Researcher: What surface does this binder cover?

Modeller: A patch of helices and loops on a Bacillota protein containing the C-terminal domain of sporulation initiation factor Spo0A. It offers exposed loop backbone, a lysine, and several histidines and aromatic rings. Every structure and binding change here is computed from modelled interfaces, not measured.

Researcher: The target sequence is: MNHIYELPLALGIHATYKGYHFLVMALELTLEDDDRLLYVTKNLYPTVAHHYHTTIECVDRNLRTVVRNCWNSDQRNLLQNIASYPLKSCPTVTEFIDILHWHLRKKGF

The starting minibinder, 92 residues long, is: SSHFSLRRLEEDLREALREYREGRIEYDEDALMFIFRAIKEAMEESPDEAELYVRALRRVIEFARVLGAEEVERRARADLEAGIRYAARLAQ

The two are predicted to dock like this:
């Protein structure tokens, strides 16, 4: 099972959403280089936007949408279970990517 | 990994169209054009899955007709014709 493609699906983020594809690429990039987590808006977003021939604003908007949809869904419980700390409100995109990144690191088999 | 891409895209498109017809989701031409391009990228990564590619393109065409997305339909039909010829070559 390839967790990088399946984890967003388990969180209710379907492949028909642009944000799914932006998220998968973002996770791939951070798994290649953890330092990208430090510079999400300054490094990660521009790289994703360039790949998909779109704008940083489009990447941000679509990522925010899938994060909020996950938070407002039955799959919030799964997100809270994989986070290492209590989530008191809808996470930012940076927090969401960080949560998923380190979960994938622990499951890297 | 790319087999998840084509199979998942085809399955999720089928479900999304069903939900759209039932009024449970919103979806538009811009999103469908994006997914169409994602299907093409996935095919390039998994050229041995030509039958899944053809099926995914048929789903795009069906959804495009429901949305009135004429440009997406036109492009997907062109790629479908090429995909069918390619799938036939692989079967030889």
């Amino acid at each position: 099972m390839n967790h990088i493609y399946e984890l967003p699906l388990a969180l209710g983020i379907h492949a028909t959403y642009k944000g799914y594809h932006f998220l998968v690429m973002a996770l791939e990039l951070t798994l290649e280089d953890d330092d990208r987590l430090l510079y999400v808006t300054k490094n990660l977003y521009p790289t994703v936007a360039h790949h998909y021939h779109t704008t940083i604003e489009c990447v941000d908007r679509n990522l925010r949408t899938v994060v909020r949809n996950c938070w407002n869904s039955d799959q919030r419980n799964l997100l809270q279970n994989i986070a290492s700390y209590p989530l008191k409100s809808c996470p930012t995109v940076t927090e969401f990517i960080d949560i998923l990144h380190w979960h994938l690191r622990k499951k890297g088999f | 990994s790319s087999h998840f891409s084509l199979r998942r895209l085809e399955e999720d498109l089928r479900e999304a169209l069903r939900e759209y017809r039932e009024g449970r989701i919103e979806y538009d031409e811009d999103a469908l054009m994006f997914i169409f391009r994602a299907i093409k990228e996935a095919m390039e990564e998994s050229p041995d899955e030509a039958e899944l590619y053809v099926r995914a393109l048929r789903r795009v065409i069906e959804f495009a007709r429901v949305l009135g997305a004429e440009e997406v339909e036109r492009r997907a039909r062109a790629d479908l014709e090429a995909g069918i010829r390619y799938a036939a070559r692989l079967a030889q």

How do they meet?

Modeller: On the binder's first helix, Arg8 touches target Leu9, Leu9 and Asp12 meet target Ala15, and Leu13 and Ala16 meet target Thr16. Binder Tyr27, in a loop, also reaches Thr16. On the second helix, Asp30 pairs with target Lys18, Phe34 lies among target rings, Ile35 touches target Thr16, and Glu41 hydrogen-bonds to target His51. All mutations are in the binder, and each variant is compared with the template, the best design so far.

Researcher: Phenylalanine 4 to methionine: good idea or bad idea for binding?

Modeller: Good idea; predicted affinity rises. Phe4, in the binder's opening loop, has no stable contact, whereas Met4 lies against target Tyr5, Ala15, Tyr20 and His21. A flexible chain probably settles among them more easily than a rigid ring. This becomes the template.

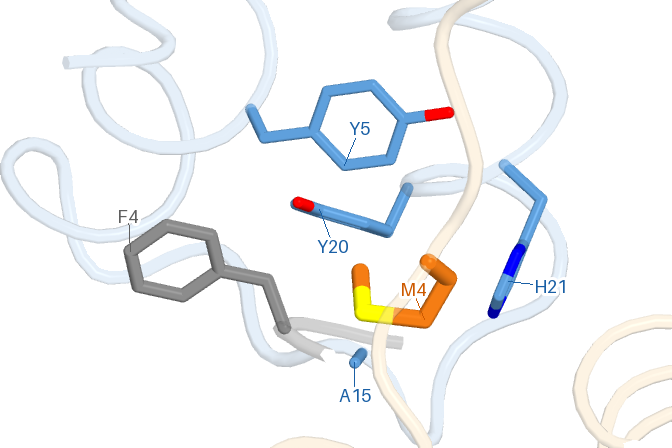
Phenylalanine 4 to methionine, with the old side chain gray, the new one orange, and target Tyr5, Ala15, Tyr20 and His21 blue. Each close-up shows one of several predicted models, with close polar atoms joined by dashes; the text goes by what most predictions agree on, which may be fewer bonds.

Researcher: What do serine 2 to isoleucine, methionine 4 to arginine and leucine 13 to tyrosine do to the strength of the complex?

Modeller: They are predicted to weaken it greatly. The template touches target Tyr5 through Ser2 and target Thr16 through Leu13, but the variant cannot be placed reliably. Putting a charge in Met4's niche or crowding Thr16 could each hurt; their effects are not separable.

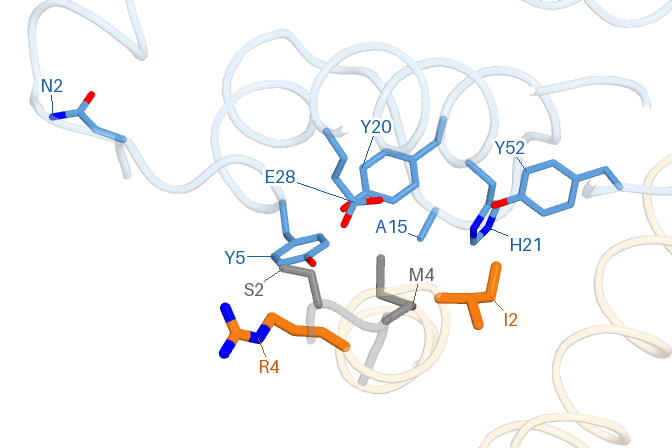
Methionine 4 to arginine and serine 2 to isoleucine, near target Tyr5, Ala15, Tyr20 and His21.

Researcher: What's the binding outcome of arginine 37 to phenylalanine?

Modeller: A large predicted reduction. Arg37, on the second helix, has no lasting target contact in this template, and the variant has no dependable docking arrangement. The contacts don't explain the loss.

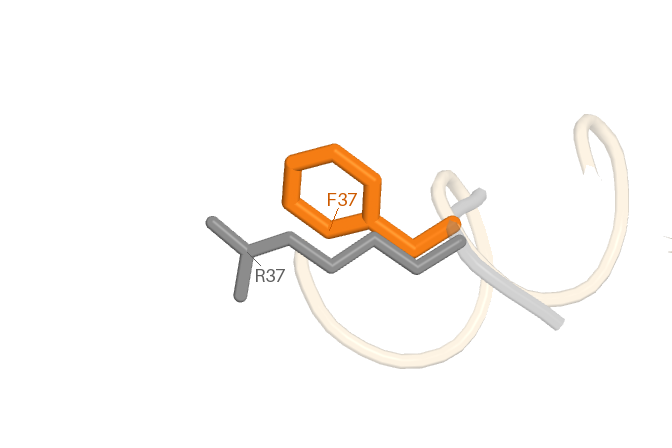
Arginine 37 to phenylalanine, with no target residue close enough to be drawn.

Researcher: Say we changed tyrosine 27 to threonine. Gain, loss, or no real change in binding?

Modeller: A heavy loss, as modelled. Tyr27 rests against target Thr16 and hydrogen-bonds to its backbone; with threonine, the binder's position becomes uncertain. Threonine keeps a hydroxyl but is probably too short to deliver it from this loop.

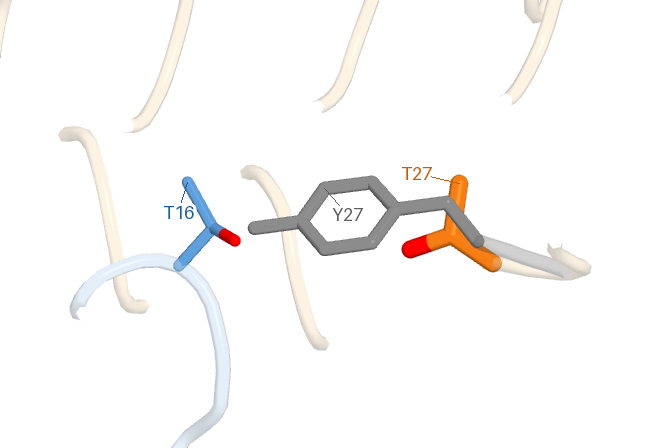
Tyrosine 27 to threonine, beside target Thr16.

Researcher: Is binding enhanced by the leucine 13 to isoleucine variant?

Modeller: No, predicted binding is sharply diminished. Leu13 sits against target Thr16, and its isomer yields no trustworthy complex. Isoleucine is similarly greasy but branches nearer the backbone, so shape seems to matter here.

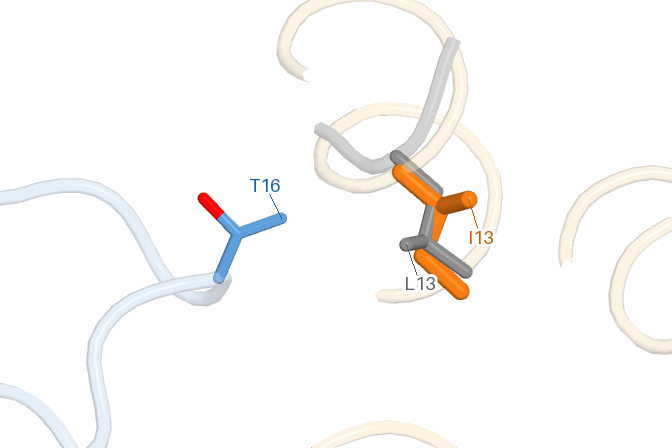
Leucine 13 to isoleucine, beside target Thr16.

Researcher: True or false: the methionine 4 to leucine variant binds less tightly than the template.

Modeller: True, it is expected to bind less tightly. Leu4 keeps target Ala15 and Tyr20 but loses Tyr5 and His21. The shorter, branched chain apparently spans less of the patch, so Met4 stays.

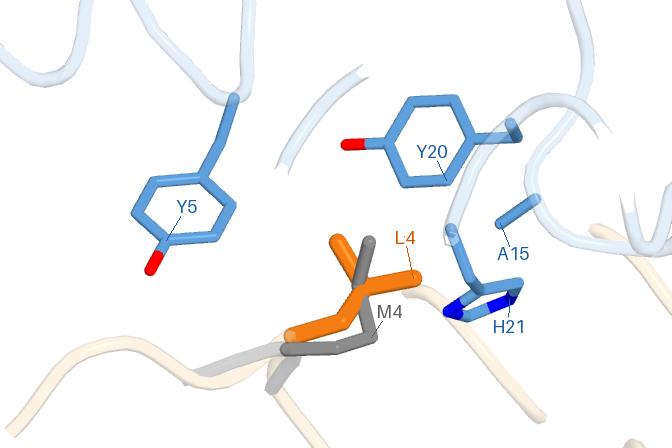
Methionine 4 to leucine, among target Tyr5, Ala15, Tyr20 and His21.

Researcher: Phenylalanine 36 to valine with alanine 38 to valine: good idea or bad?

Modeller: Good idea; computed affinity rises. On the second helix, Ala38 only grazes target His21, while the larger Val38 rests against it. Position 36 has no stable target contact either way. Elsewhere, binder Leu9 gains contact with target Ala15 as Met4 loses it, and binder Ala16 eases off target Thr16. Filling space beside His21 is a plausible cause, though neither mutation is isolated. Both enter the template.

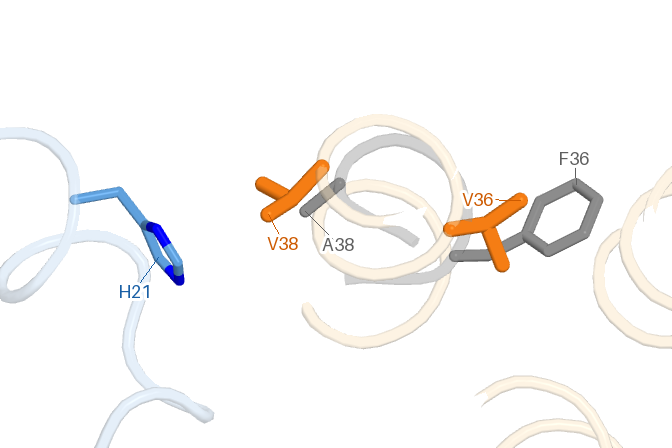
Alanine 38 to valine and phenylalanine 36 to valine, with target His21.

Researcher: What do serine 2 to alanine, phenylalanine 34 to leucine and isoleucine 35 to glutamate do to the complex's strength?

Modeller: They weaken it severely in the prediction, leaving no reliable placement. Ser2 merely brushes target Asn2, but Phe34 contacts target Lys18, His21, Phe22 and Tyr52, and Ile35 covers target Thr16. Losing the ring or burying a charge could be responsible.

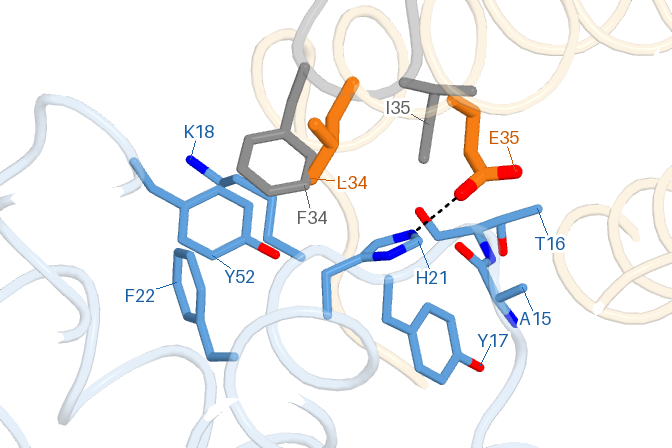
Phenylalanine 34 to leucine and isoleucine 35 to glutamate, near target Thr16, Lys18, His21, Phe22 and Tyr52.

Researcher: What's the binding outcome of aspartate 12 to glycine, aspartate 30 to glutamate and phenylalanine 34 to tryptophan?

Modeller: A steep computed reduction, with the binding geometry unresolved. Glycine removes the side chain that hydrogen-bonds to target Ala15's backbone, glutamate lengthens the salt-bridge partner of target Lys18, and tryptophan may overfill Phe34's site. Any of these might contribute.

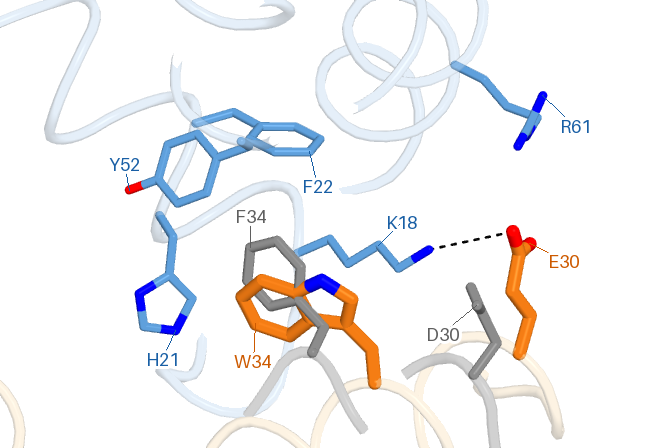
Phenylalanine 34 to tryptophan and aspartate 30 to glutamate, near target Lys18, His21, Phe22 and Tyr52.

Researcher: Say we changed isoleucine 35 to leucine. Gain, loss, or no real change?

Modeller: No real change in predicted binding. Leu35 keeps the contact with target Thr16 and adds His21, without evident benefit. Either isomer seems to fit, and the template keeps Ile35.

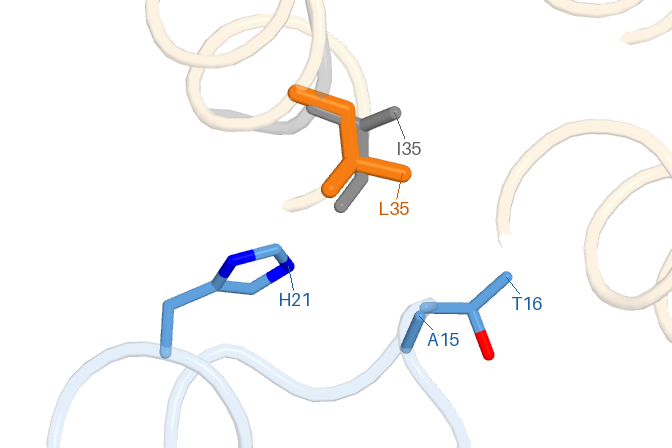
Isoleucine 35 to leucine, with target Ala15, Thr16 and His21.

Researcher: Is binding enhanced by aspartate 30 to asparagine?

Modeller: No, it is diminished in the model. The salt bridge to target Lys18 fades to a glancing touch, and a new contact between binder Arg37 and target His53 doesn't compensate. Asparagine is similar in size but neutral, which suggests the charge matters.

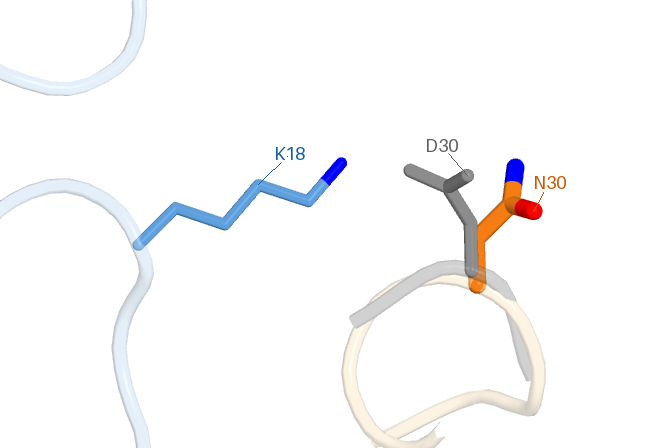
Aspartate 30 to asparagine, beside target Lys18.

Researcher: True or false: the leucine 13 to glutamate variant binds less tightly than the template.

Modeller: True, far less tightly by prediction. Leu13's packing against target Thr16 gives way to an ill-defined complex. A carboxylate would probably shed water there without adequate compensation, besides lacking leucine's shape.

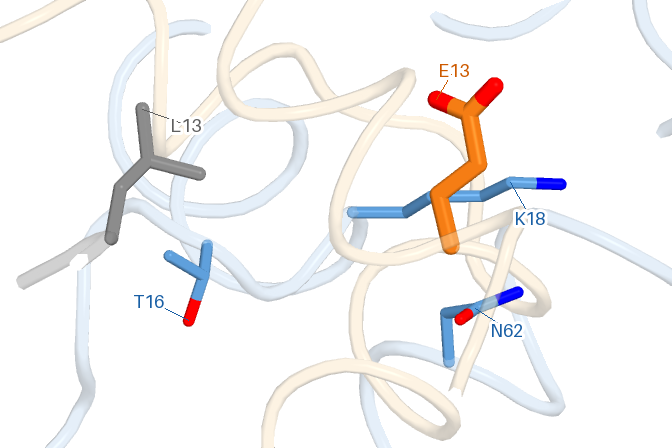
Leucine 13 to glutamate, with target Thr16, Lys18 and Asn62.

Researcher: Isoleucine 35 to aspartate: good idea or bad?

Modeller: Bad idea; predicted binding drops steeply, and no credible arrangement emerges. Both isoleucine and leucine can cover target Thr16 from here, so the position appears to need nonpolar bulk, which a short, charged aspartate cannot supply.

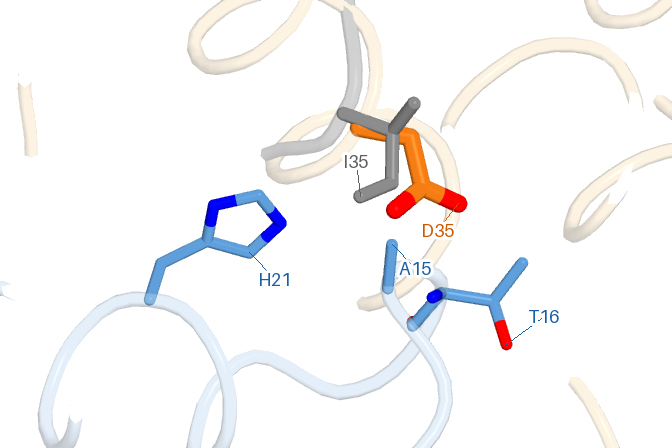
Isoleucine 35 to aspartate, with target Ala15, Thr16 and His21.

Researcher: What do methionine 4 to aspartate, aspartate 12 to valine and alanine 16 to glutamine do to the complex's strength?

Modeller: They weaken the modelled complex, and the binder sits differently. Asp12 touches target His14 and bonds to Ala15's backbone, whereas Val12 meets target Pro46 and His50. Ala16 skims target Thr16, whereas Gln16 hydrogen-bonds to target Thr54's backbone. Neither residue at position 4 holds a contact in this comparison. The new contacts apparently don't repay the old ones.

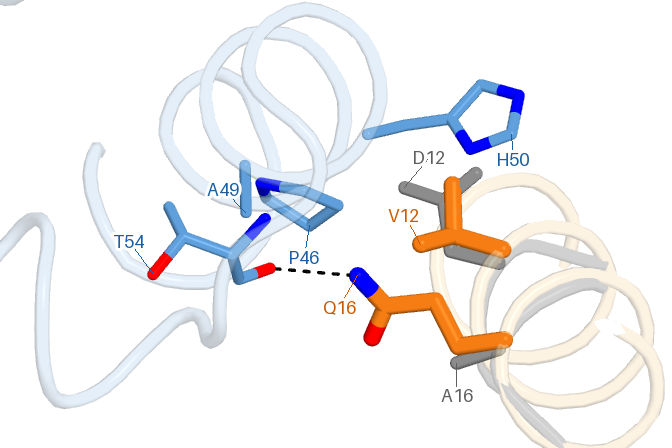
Aspartate 12 to valine and alanine 16 to glutamine, with target Pro46, Ala49, His50 and Thr54.

Researcher: What's the binding outcome of arginine 8 to leucine, aspartate 12 to valine and leucine 13 to valine?

Modeller: A large predicted reduction, with no settled placement. In the template, these first-helix residues cover target Leu9 and the loop from His14 to Thr16. Losing Asp12's hydrogen bond or Leu13's shape would fit earlier results, but no single mutation can be blamed.

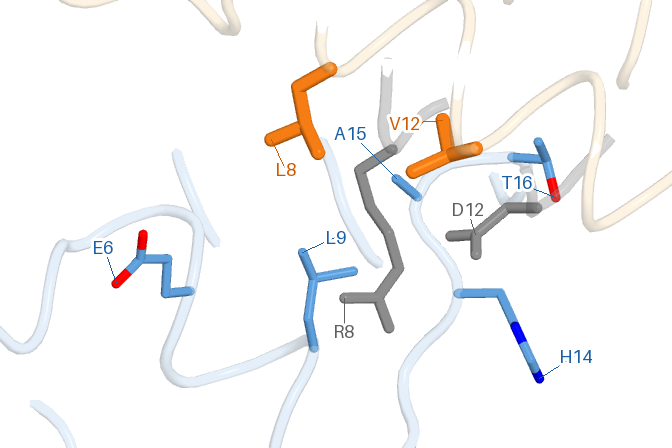
Aspartate 12 to valine and arginine 8 to leucine, near target Leu9, His14, Ala15 and Thr16.

Researcher: Say we changed arginine 8 to valine. Gain, loss, or no real change?

Modeller: A predicted gain. Both residues lean on target Leu9, so the contacts alone don't explain it. A compact nonpolar group may suit that leucine better than a long, mobile, charged one. Val8 joins the template.

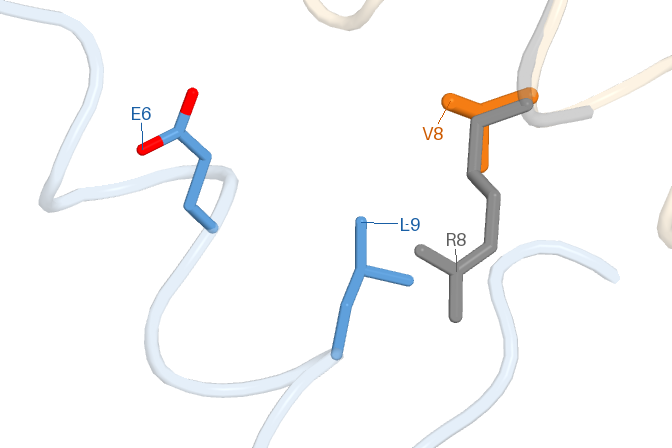
Arginine 8 to valine, with target Glu6 and Leu9.

Researcher: Is binding enhanced by arginine 37 to phenylalanine on this template?

Modeller: Yes, modelled binding is enhanced. Arg37 now touches target His53, and Phe37 keeps that contact while adding target Tyr52, plausibly through ring packing. It is carried forward. The same mutation fared very badly before Val8, Val36 and Val38 arrived, so its effect seems to depend on the background, though which change matters is unclear.

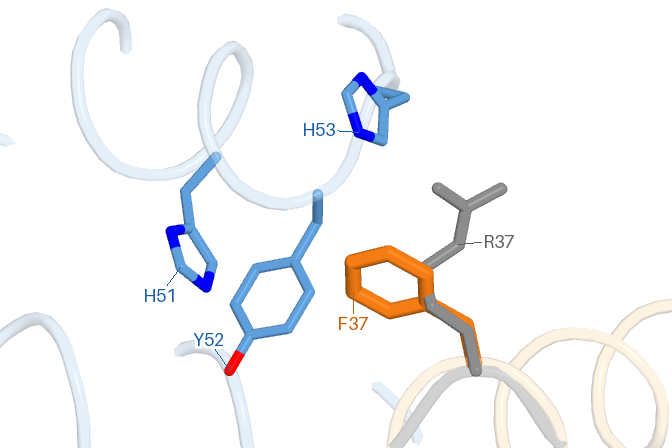
Arginine 37 to phenylalanine, with target His51, Tyr52 and His53.

Researcher: True or false: the isoleucine 25 to phenylalanine variant binds less tightly than the template.

Modeller: False; predicted binding is roughly equal. From the binder's loop, Ile25 hardly reaches target Tyr17, while Phe25 lies against it. That extra contact brings no clear advantage, so Ile25 stays.

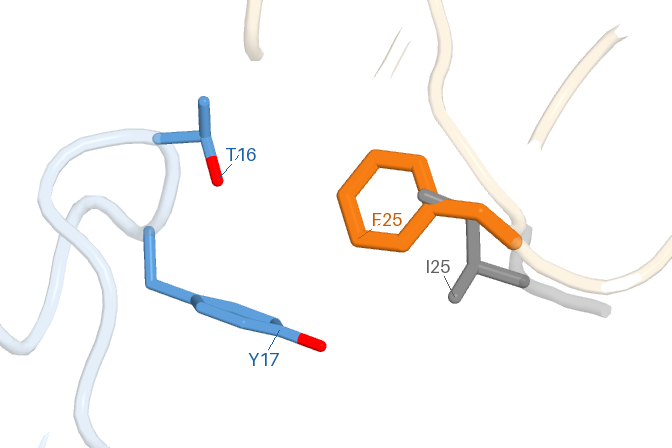
Isoleucine 25 to phenylalanine, with target Thr16 and Tyr17.

Researcher: Glutamate 11 to arginine, isoleucine 35 to leucine and isoleucine 39 to alanine: good idea or bad?

Modeller: Good idea; expected affinity rises. Glu11 has no stable contact, and Arg11 just brushes target Leu9. Leu35 keeps target Thr16, position 39 holds no contact either way, and binder Met4 loses target Tyr20. These contacts don't explain the gain, and Leu35 alone was neutral on an earlier template. All three are kept.

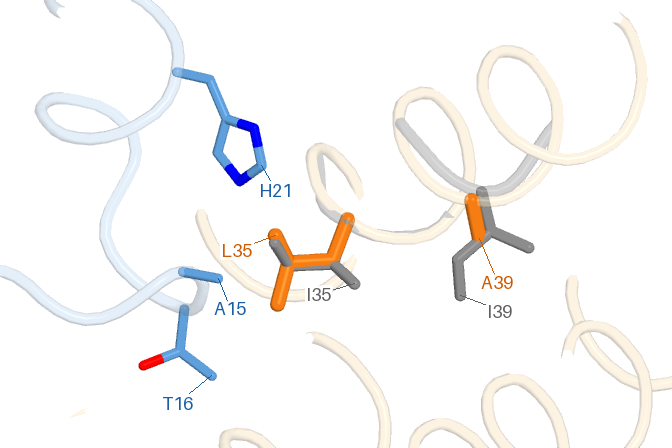
Isoleucine 35 to leucine and isoleucine 39 to alanine, with target Ala15, Thr16 and His21.

Researcher: Which design comes out best overall?

Modeller: That last variant, carrying Met4, Val8, Arg11, Leu35, Val36, Phe37, Val38 and Ala39. It is predicted to bind far better than the start, with a confidently modelled interface. Its sequence is: SSHMSLRVLERDLREALREYREGRIEYDEDALMFLVFVAKEAMEESPDEAELYVRALRRVIEFARVLGAEEVERRARADLEAGIRYAARLAQ

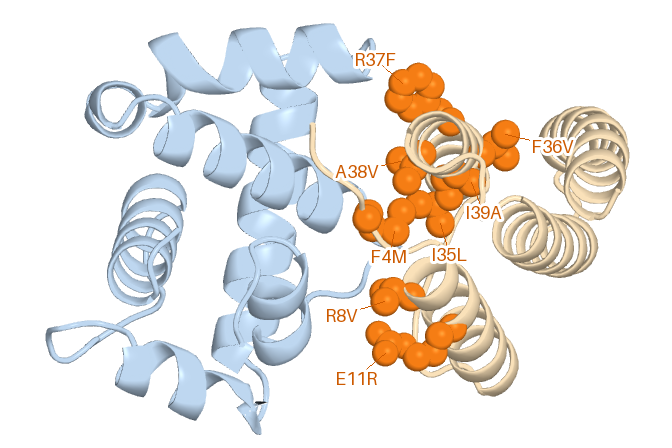
The final complex, with the target pale blue, the binder pale orange, and side chains that differ from the start as orange spheres.

Researcher: So what does this target want from a binder?

Modeller: The predictions favor a close fit around target Ala15 and Thr16. Binder Asp12 and Tyr27 hydrogen-bond to that loop's backbone, while Leu9, Leu13, Ala16 and Leu35 supply nonpolar packing. Position 13 favors leucine over the replacements tried, whereas position 35 accepts leucine or isoleucine.

Alongside, they favor a negative charge at binder position 30 facing target Lys18, and Phe34 against target Lys18, His21, Phe22 and Tyr52. Asp12 and Phe34 were only changed in combinations, so their individual importance is inferred, and binder Glu41's hydrogen bond to target His51 is untested. Around this center, hydrophobic binder residues are preferred: flexible Met4 and compact Val38 by target His21, Val8 on target Leu9 and, in a suitable background, Phe37 on target Tyr52 and His53.

The predictions argue against acidic residues at binder positions 13 and 35, shortening Tyr27, neutralizing Asp30, or assuming that an added contact always raises predicted affinity.